Nanobody design against a bacterial SnoaL-like protein

The site on this bacterial SnoaL-like protein is mostly β-sheet, with aliphatic and aromatic side chains lying beside charged and polar ones. A binder has to cover the greasy surface while compensating the polar groups it removes from water. All structures and binding outcomes here come from computation, not from experiment.

Target sequence: MNPTLERFKATFNELNADNLDRLDAVYAADVDFRDPVHALRGFDALRAYYRRLYAGVEACRFDYTDTVVQGGTAVVLWTMHLRHRRFRPGETLVLDGASHLGFGERVYRHHDYFDMGAFIYERVPVLGAVIRRIKSGL

Starting nanobody: QVQLVESGGGLVQAGGSLRLSCAASGSTSSISLFGWYRQAPGKQRDFLAVIKSSGSTIYADSVKGRFTISRDNAKNTAYLQMNSLKVEDTAVYYCAATTSANSEGSYWGQGTQVTVSS

In silico complex, binder last:
């Protein structure tokens, strides 16, 4: 097991609105981050993004199923189980995805891709609504 | 313990199609995941698509809608159907696999060249 990948997985499974400073041990200062909604450069921007994203999160857990490693890159497959305080409260929202990472001692590139599955309309509105609330609260 | 051999590469005109195959041999009964990657000259190896034994797939945004990954579990073979090819798709294409016994270990093929001409 690669220790940088192990730290990445473990940190995201401990992460909540109150401990986002733990991401400092995961990412390089100049990290290149992208997901379906945003492209960001630098750890300060990424931490600010995650602070906004996690503000309404009650629980977020990742089941890591497979990891394809090549040199200093990896594709990490996961299933995210999310409960959100304000959007569809009381419901566990499930999203399949992958993180394509570039890393050395720290992650310097993180691109997220996700698979919406058979219930794509339900999951897409949830993710979009969370993102829009973050943007509007700026 | 798992060997992967890619085939189906070659020269194709822009707008054309190719189908790549990845035949697995050796200790193949527990292959949980196949993936396709590519590497253009001077660039890092880039993720394209993965497929689980269940048939569930994830695609990179750059190829979504143009490329389709599939697998035949009986033949221990994965495929990549590439449509609407562009010159920027020119690269060496690599197959990867993981197993249920070693979901963190990766097996790689030697690669097959795809060249898309204008």
């Amino acid at each position: 097991m690669n220790p940088t990948l192990e730290r990445f997985k473990a940190t995201f499974n401990e992460l909540n609105a109150d401990n986002l400073d733990r991401l400092d041990a995961v990412y390089a200062a100049d990290v290149d981050f992208r997901d379906p909604v945003h492209a960001l450069r630098g750890f300060d921007a990424l931490r600010a993004y995650y602070r906004r994203l996690y503000a309404g999160v009650e629980a977020c857990r990742f089941d890591y199923t497979d990891t394809v490693v090549q040199g200093g890159t990896a594709v990490v497959l996961w299933t995210m189980h999310l409960r959100h305080r304000r959007f569809r409260p009381g419901e566990t929202l499930v999203l399949d995805g992958a993180s394509h990472l570039g890393f050395g001692e720290r992650v310097y590139r993180h691109h997220d891709y996700f698979d919406m599955g058979a219930f794509i309309y339900e999951r897409v509105p949830v993710l979009g609504a969370v993102i829009r609330r973050i943007k509007s609260g700026l | 313990q798992v060997q992967l051999v890619e085939s189906g590469g070659g020269l194709v005109q822009a707008g054309g199609s190719l189908r790549l195959s990845c035949a697995a041999s050796g200790s193949t009964s527990s292959i949980s995941l196949f993936g396709w990657y590519r590497q253009a000259p001077g660039k890092q190896r880039d993720f394209l698509a993965v497929i689980k034994s269940s048939g569930s797939t994830i695609y990179a945004d750059s190829v979504k809608g143009r490329f389709t990954i599939s697998r035949d579990n009986a033949k221990n073979t994965a495929y990549l159907q590439m449509n609407s090819l562009k010159v920027e798709d020119t690269a060496v294409y690599y197959c990867a696999a993981t197993t249920s016994a070693n979901s963190e270990g990766s097996y790689w093929g030697q690669g097959t060249q795809v060249t898309v001409s204008s």

Numbering is sequential along each chain and follows no antibody scheme. Target residues are labelled as such, and all others are the binder's. Each mutant is made from and compared with the reference, the best design so far, initially the starting nanobody.

1. Leu33Arg/Glu104Ala changes a CDR1 leucine resting on target Asp66 and Leu77, and a CDR3 glutamate that touches target Met1 and forms a salt bridge with target Lys9. Predicted binding is severely impaired. No reliable pose emerges; putting charge beside a leucine and removing the bridge could each be costly.

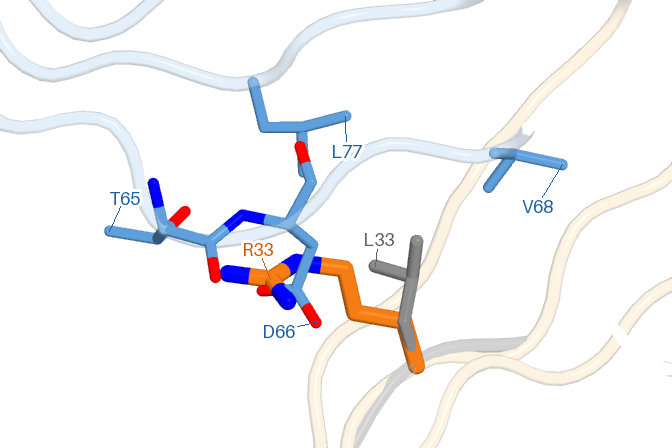
Leu33Arg near target Thr65, Asp66, Val68 and Leu77, with the old side chain gray, the new one orange and target residues blue. These views use one predicted model apiece and draw its polar contacts as dashes; some don't hold up in repeat predictions, and the text doesn't count them.

2. Thr57Arg/Glu104His alters a CDR2 threonine grazing target Asp115, along with the bridging glutamate. The mutant is predicted to bind far more loosely. Arg57 stays peripheral, His104 finds no lasting contact, and the backbone hydrogen bond between Ser103 and target Thr67 disappears, suggesting that CDR3 loses its anchorage.

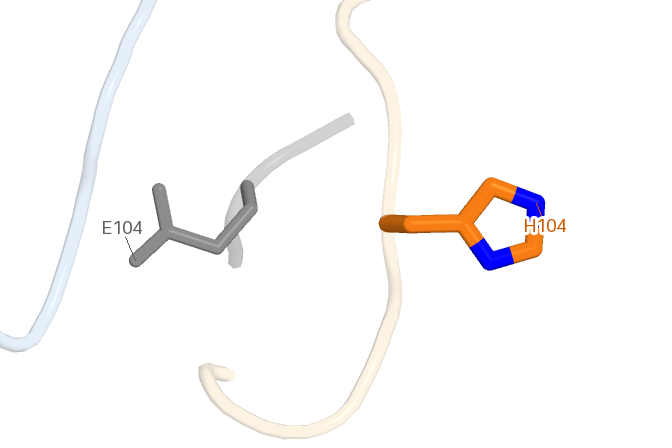
Glu104His, with no target residue close enough to be drawn.

3. Thr98Val/Ser100Leu replaces two CDR3 residues: Thr98 hydrogen-bonds to target Asp66, while Ser100 has no stable partner. Computed affinity falls sharply. Val98 lies against target Val68, Leu100 remains unengaged, and both the Ser103 backbone bond and the Glu104 bridge vanish. Valine resembles threonine in shape, so the missing hydroxyl is a plausible cause.

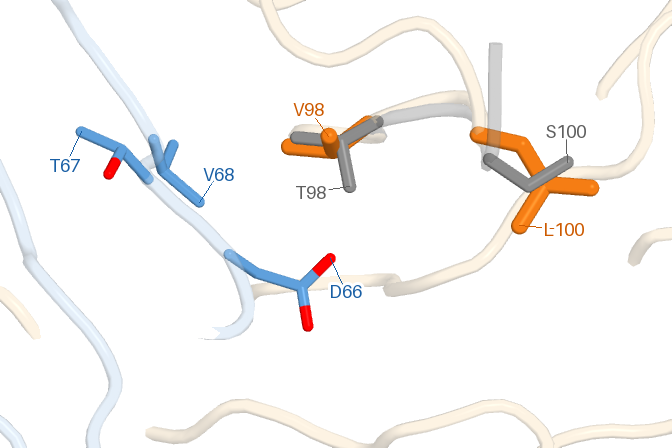
Thr98Val/Ser100Leu near target Asp66, Thr67 and Val68.

4. Glu104Met/Ser106Asp removes the acid paired with target Lys9 and adds one where CDR3 meets target Val68. The modelled interaction weakens greatly. Without a dependable pose, one can only infer that an acid beside valine is a poor substitute for one facing lysine.

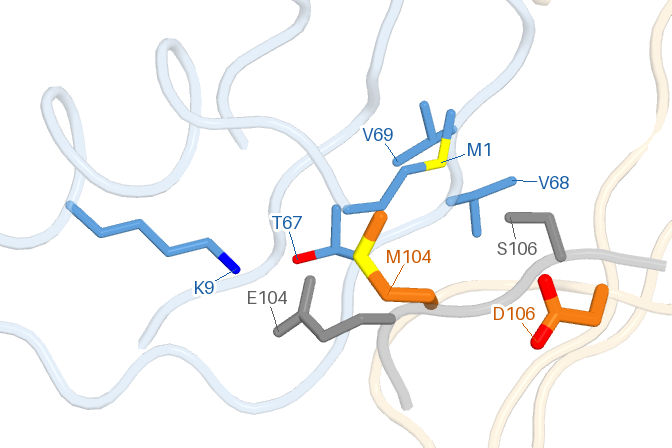
Glu104Met/Ser106Asp near target Met1, Lys9 and Thr67 to Val69.

5. Leu33Phe/Ala96Met enlarges the leucine on target Asp66 and Leu77 and a CDR3 alanine that just reaches target Val68. Against the reference, predicted binding is far worse. The binder cannot be placed with confidence, perhaps because the added bulk crowds the sheet.

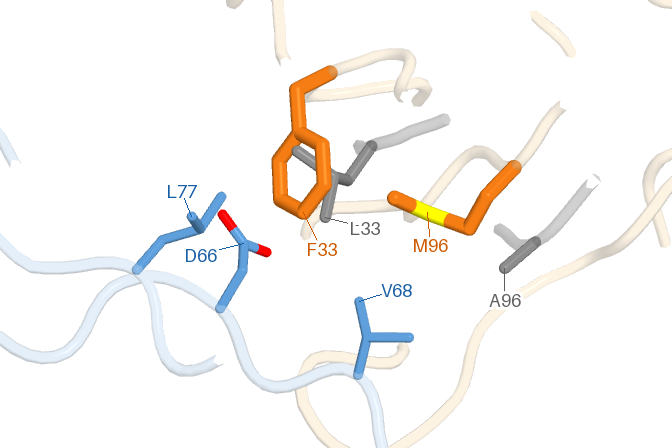
Leu33Phe/Ala96Met near target Asp66, Val68 and Leu77.

6. Ser56Asn/Thr98Lys exchanges the hydroxyl side chains bonded to target Asp115 and Asp66, respectively. A large impairment of binding is predicted. Asn56 only brushes target Asp96, and Lys98 bonds to the backbone of target Thr67. Lys52 and Trp108 gain hydrogen bonds to target Thr65 and Gln70, but these apparently cannot offset losing the Ser32 bond to target Asp66, the Ser103 backbone bond and the Glu104 bridge.

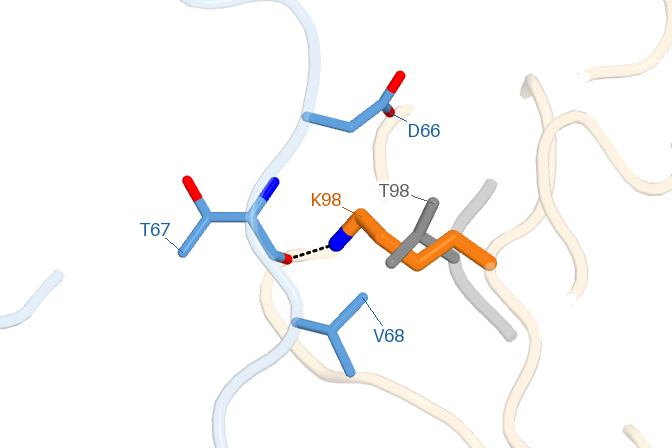
Thr98Lys near target Asp66, Thr67 and Val68.

7. Thr57Lys/Ser106Val changes small polar residues beside target Asp115 and Val68, respectively. This nanobody is expected to bind much more loosely. Both pairings look chemically complementary, but no trustworthy pose results, so contacts cannot explain the loss.

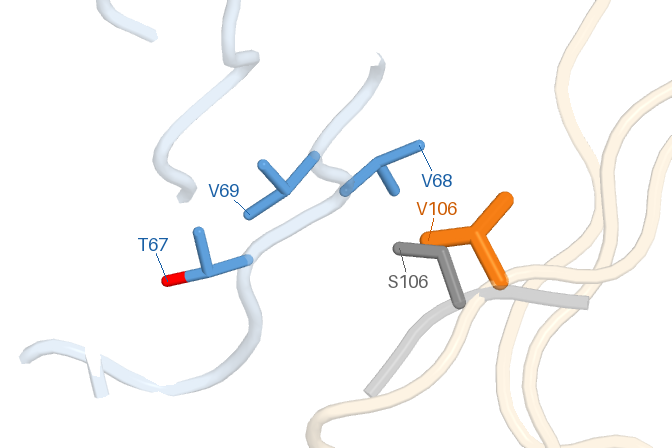
Ser106Val near target Thr67, Val68 and Val69.

8. Leu33His/Thr57Lys replaces the leucine covering target Asp66 and Leu77 and the threonine near target Asp115. The mutant loses much of its predicted affinity, and its placement is uncertain. Polar histidine may suit target Leu77 poorly, although Lys57, shared with mutant 7, could also be responsible.

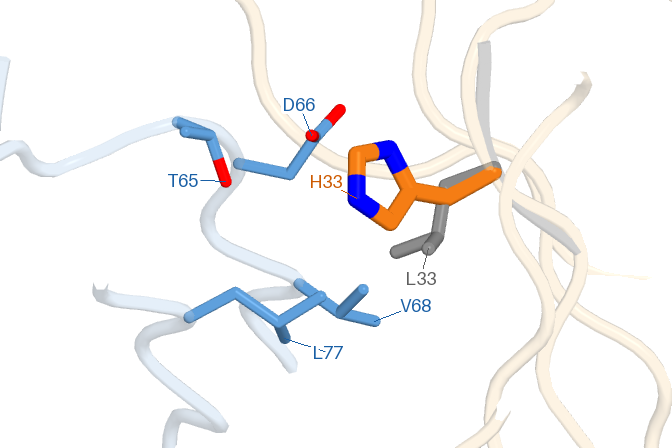
Leu33His near target Thr65, Asp66, Val68 and Leu77.

9. Val50Leu/Ile58Lys alters two CDR2 residues, Val50 against target Leu77 and Ile58 across target Gly97, Ala98, Tyr113 and Asp115. The computed interaction weakens drastically, leaving no convincing pose. Lysine probably pays for burying its charge on this largely nonpolar patch, and Leu50 may add crowding.

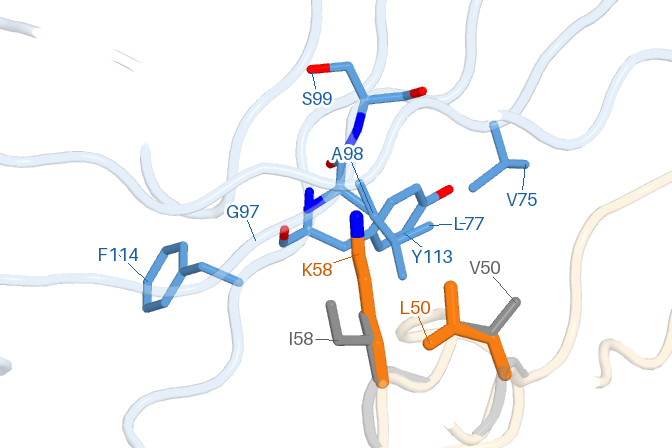
Val50Leu/Ile58Lys near target Val75, Leu77, Gly97, Ala98 and Tyr113.

10. Thr57Ile/Ser103Pro changes the threonine skimming target Asp115 and the serine whose backbone pairs with target Thr67. Predicted binding is better, and this mutant becomes the reference. The Ile57 backbone bonds to target Asp115 and to the backbone of target Met116, while Pro103 retains the pairing. Lys52 and Ser56 gain hydrogen bonds to target Thr65 and Asp96, and Ile58 reaches target Phe114. Isoleucine may favor an extended backbone and proline may stiffen CDR3, but their contributions cannot be separated.

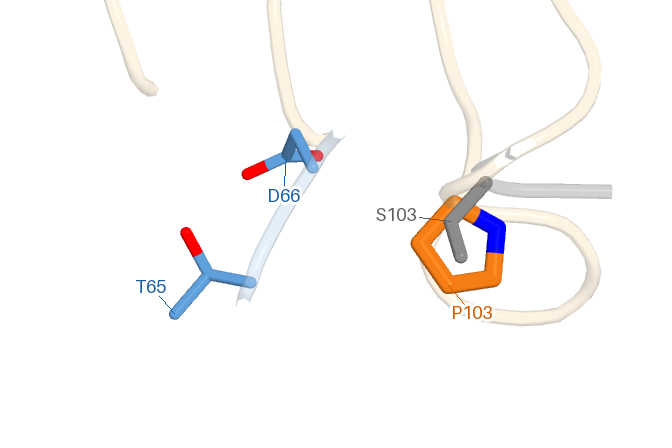
Ser103Pro near target Thr65 and Asp66.

11. Tyr59Asn/Ala96Thr changes a CDR2 tyrosine and a CDR3 alanine in glancing contact with target Tyr113 and Val68, respectively. Enhanced binding is predicted, and both mutations are carried forward. Their own contacts remain marginal, while framework Asp61 gains a hydrogen bond to target His111 and Ile58 leaves target Phe114. The benefit may be indirect, through a small shift in seating.

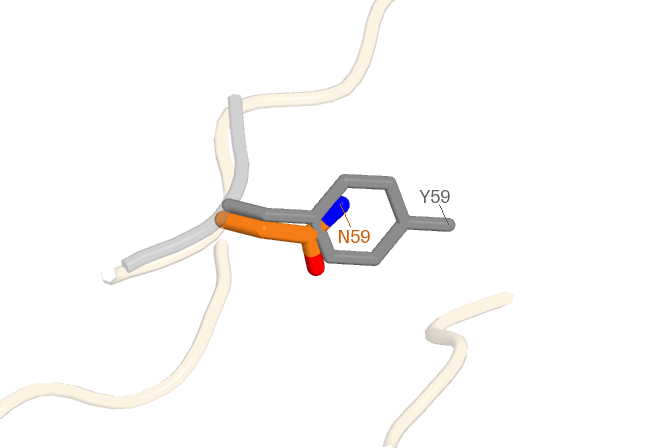
Tyr59Asn, with no target residue near enough to be drawn.

12. Thr96Ala/Thr98Val restores the alanine near target Val68 and removes the hydroxyl bonded to target Asp66. The binder is modelled as binding far more loosely. Val98 touches target Asp66 without a hydrogen bond, and Glu104 loses contact with target Thr67. Together with mutant 3, this suggests that the aspartate needs a polar partner here, though neither mutant isolates Thr98Val.

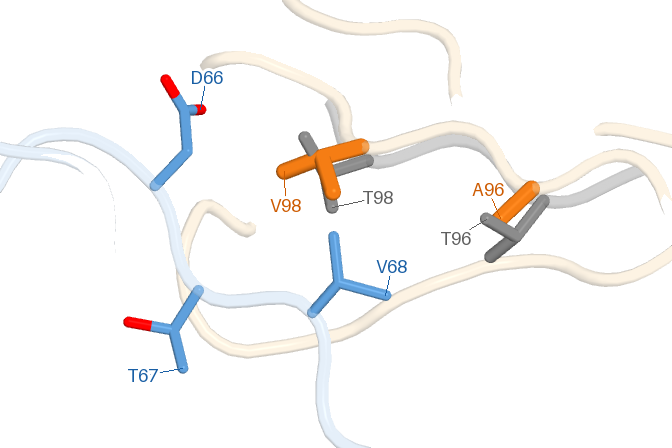
Thr96Ala/Thr98Val near target Asp66, Thr67 and Val68.

13. Lys52Met/Asn59Ile replaces the CDR2 lysine lying along target Leu77 and the asparagine at the edge of target Tyr113. Expected affinity drops steeply, with no reliable pose. Methionine mimics the lysine's hydrocarbon stem but lacks the amine that can bond to target Thr65, which may contribute.

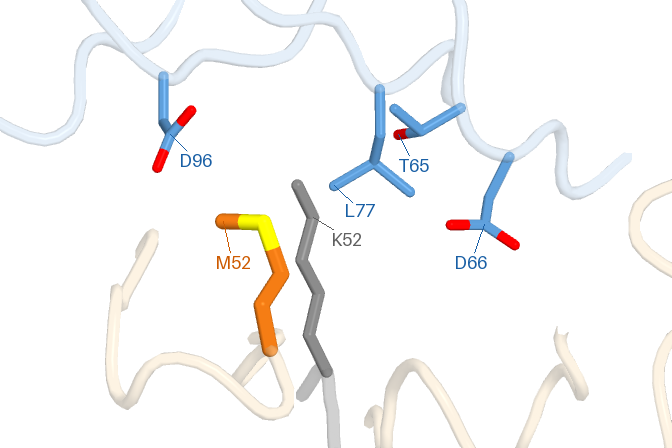
Lys52Met near target Thr65, Asp66, Leu77 and Asp96.

14. Leu33Lys/Glu104Ser changes the leucine on target Asp66 and Leu77 and the glutamate engaging target Lys9 and Thr67. The predicted interaction weakens severely, and the pose is unresolved. As in mutant 1, a positive charge near target Asp66 seems unable to repay the loss of leucine packing and a salt bridge.

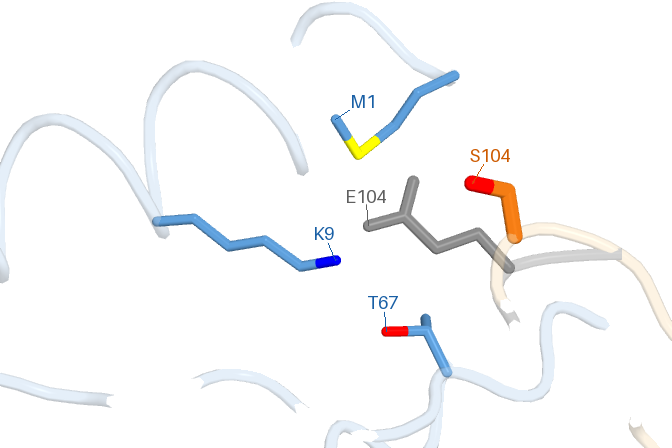
Glu104Ser near target Met1, Lys9 and Thr67.

15. Thr96Trp/Pro103His puts aromatic rings in place of the threonine near target Val68 and the proline paired with target Thr67. Computed binding is far worse than the reference's. Trp96 presses on target Val68, and His103 keeps the pairing while bonding to target Asp66. The framework gains contacts too, but Tyr37 leaves target Val68, Lys52 leaves target Leu77, and Asp61 loses its bond to target His111. The added bulk probably displaces more useful contacts than it creates.

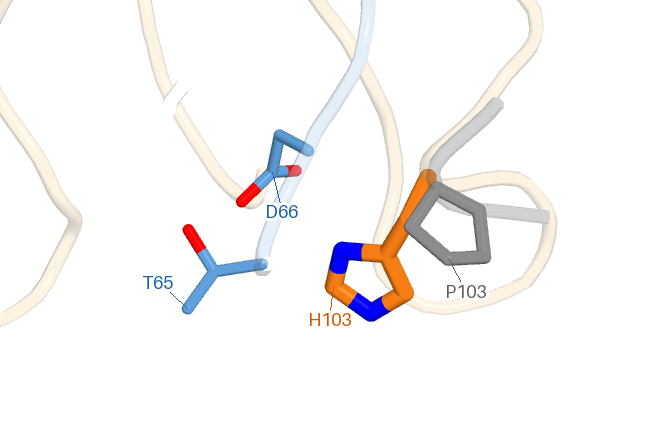
Pro103His near target Thr65 and Asp66.

16. Ser32Ala/Thr96Ile removes a CDR1 hydroxyl bonded to target Asp66 and another hydroxyl near target Val68. What follows is a large predicted impairment. Ile96 settles against target Val68, but Ala32 scarcely reaches target Asp66 and Glu104 slips off target Thr67. Depriving the aspartate of a donor is again a likely cost.

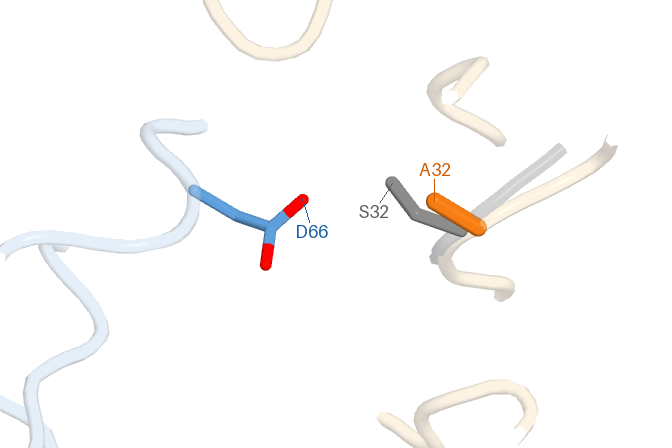
Ser32Ala near target Asp66.

17. Ser30Arg/Ser56Ile changes a CDR1 serine with no lasting contact and the CDR2 serine bonded to target Asp115. The mutant is predicted to bind more tightly and becomes the reference. Arg30 stays unengaged, while Ile56 rests on target Asp96, Thr96 on target Val68 and Pro103 on target Asp66. Closer packing plausibly outweighs the lost bond, though a longer-range effect of arginine remains possible.

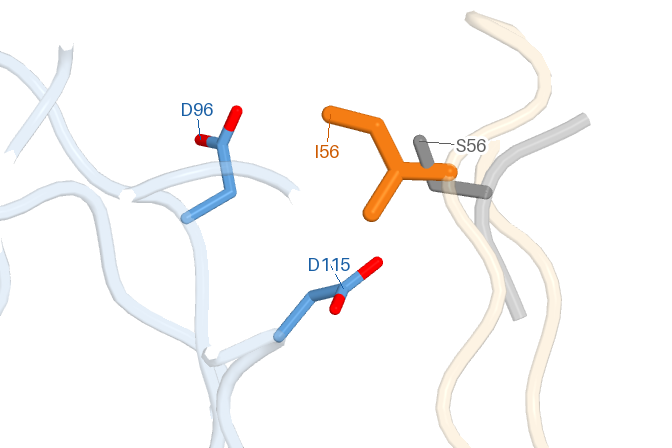
Ser56Ile near target Asp96 and Asp115.

18. Glu104Asp/Ser106Glu shortens the acid contacting target Met1, Lys9 and Thr67, and adds another where serine brushes target Val68 and Val69. Modelled affinity falls greatly, and no dependable pose is found. Aspartate may be too short for the bridge, or Glu106 may fit poorly beside the valines.

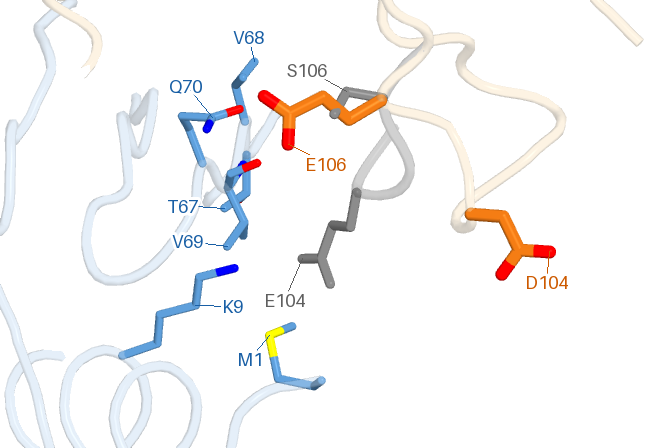
Glu104Asp/Ser106Glu near target Met1, Lys9 and Thr67 to Gln70.

The best design overall is mutant 17, which carries Ser30Arg/Ser56Ile/Thr57Ile/Tyr59Asn/Ala96Thr/Ser103Pro. It is predicted to bind far better than the starting nanobody, with a confidently modelled interface.

Final sequence: QVQLVESGGGLVQAGGSLRLSCAASGSTSRISLFGWYRQAPGKQRDFLAVIKSSGIIINADSVKGRFTISRDNAKNTAYLQMNSLKVEDTAVYYCTATTSANPEGSYWGQGTQVTVSS

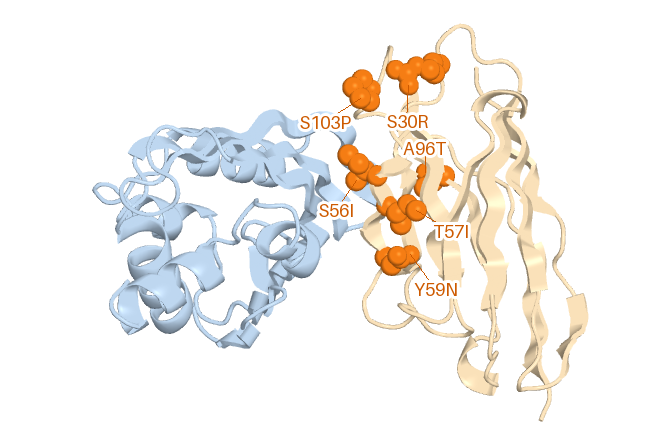
The final complex, with the target pale blue, the binder pale orange and side chains that differ from the start as orange spheres.

The predictions favor close nonpolar cover of the sheet: Leu33, Val50 and the Lys52 stem on target Leu77, and Ile58 on target Gly97, Ala98 and Tyr113. Framework aromatics, never varied here, complete it, with Tyr37 and Trp108 on target Val68 and Gln70, and Phe47 on target Val75, His100 and Tyr113.

Around this packing they favor specific polar partners: hydroxyls at binder positions 32 and 98 for target Asp66, glutamate at 104 for target Lys9, Lys52 for target Thr65, Asp61 for target His111, and backbone pairing between position 103 and target Thr67. Predicted gains accompany isoleucine at binder positions 56 and 57, threonine at 96 and proline at 103, although paired mutations make each preference an inference. The predictions disfavor charge or rings at binder position 33, positive charge at 57 or 58, bulk at 96, acids at 106, and giving up the partners of target Asp66 or Lys9.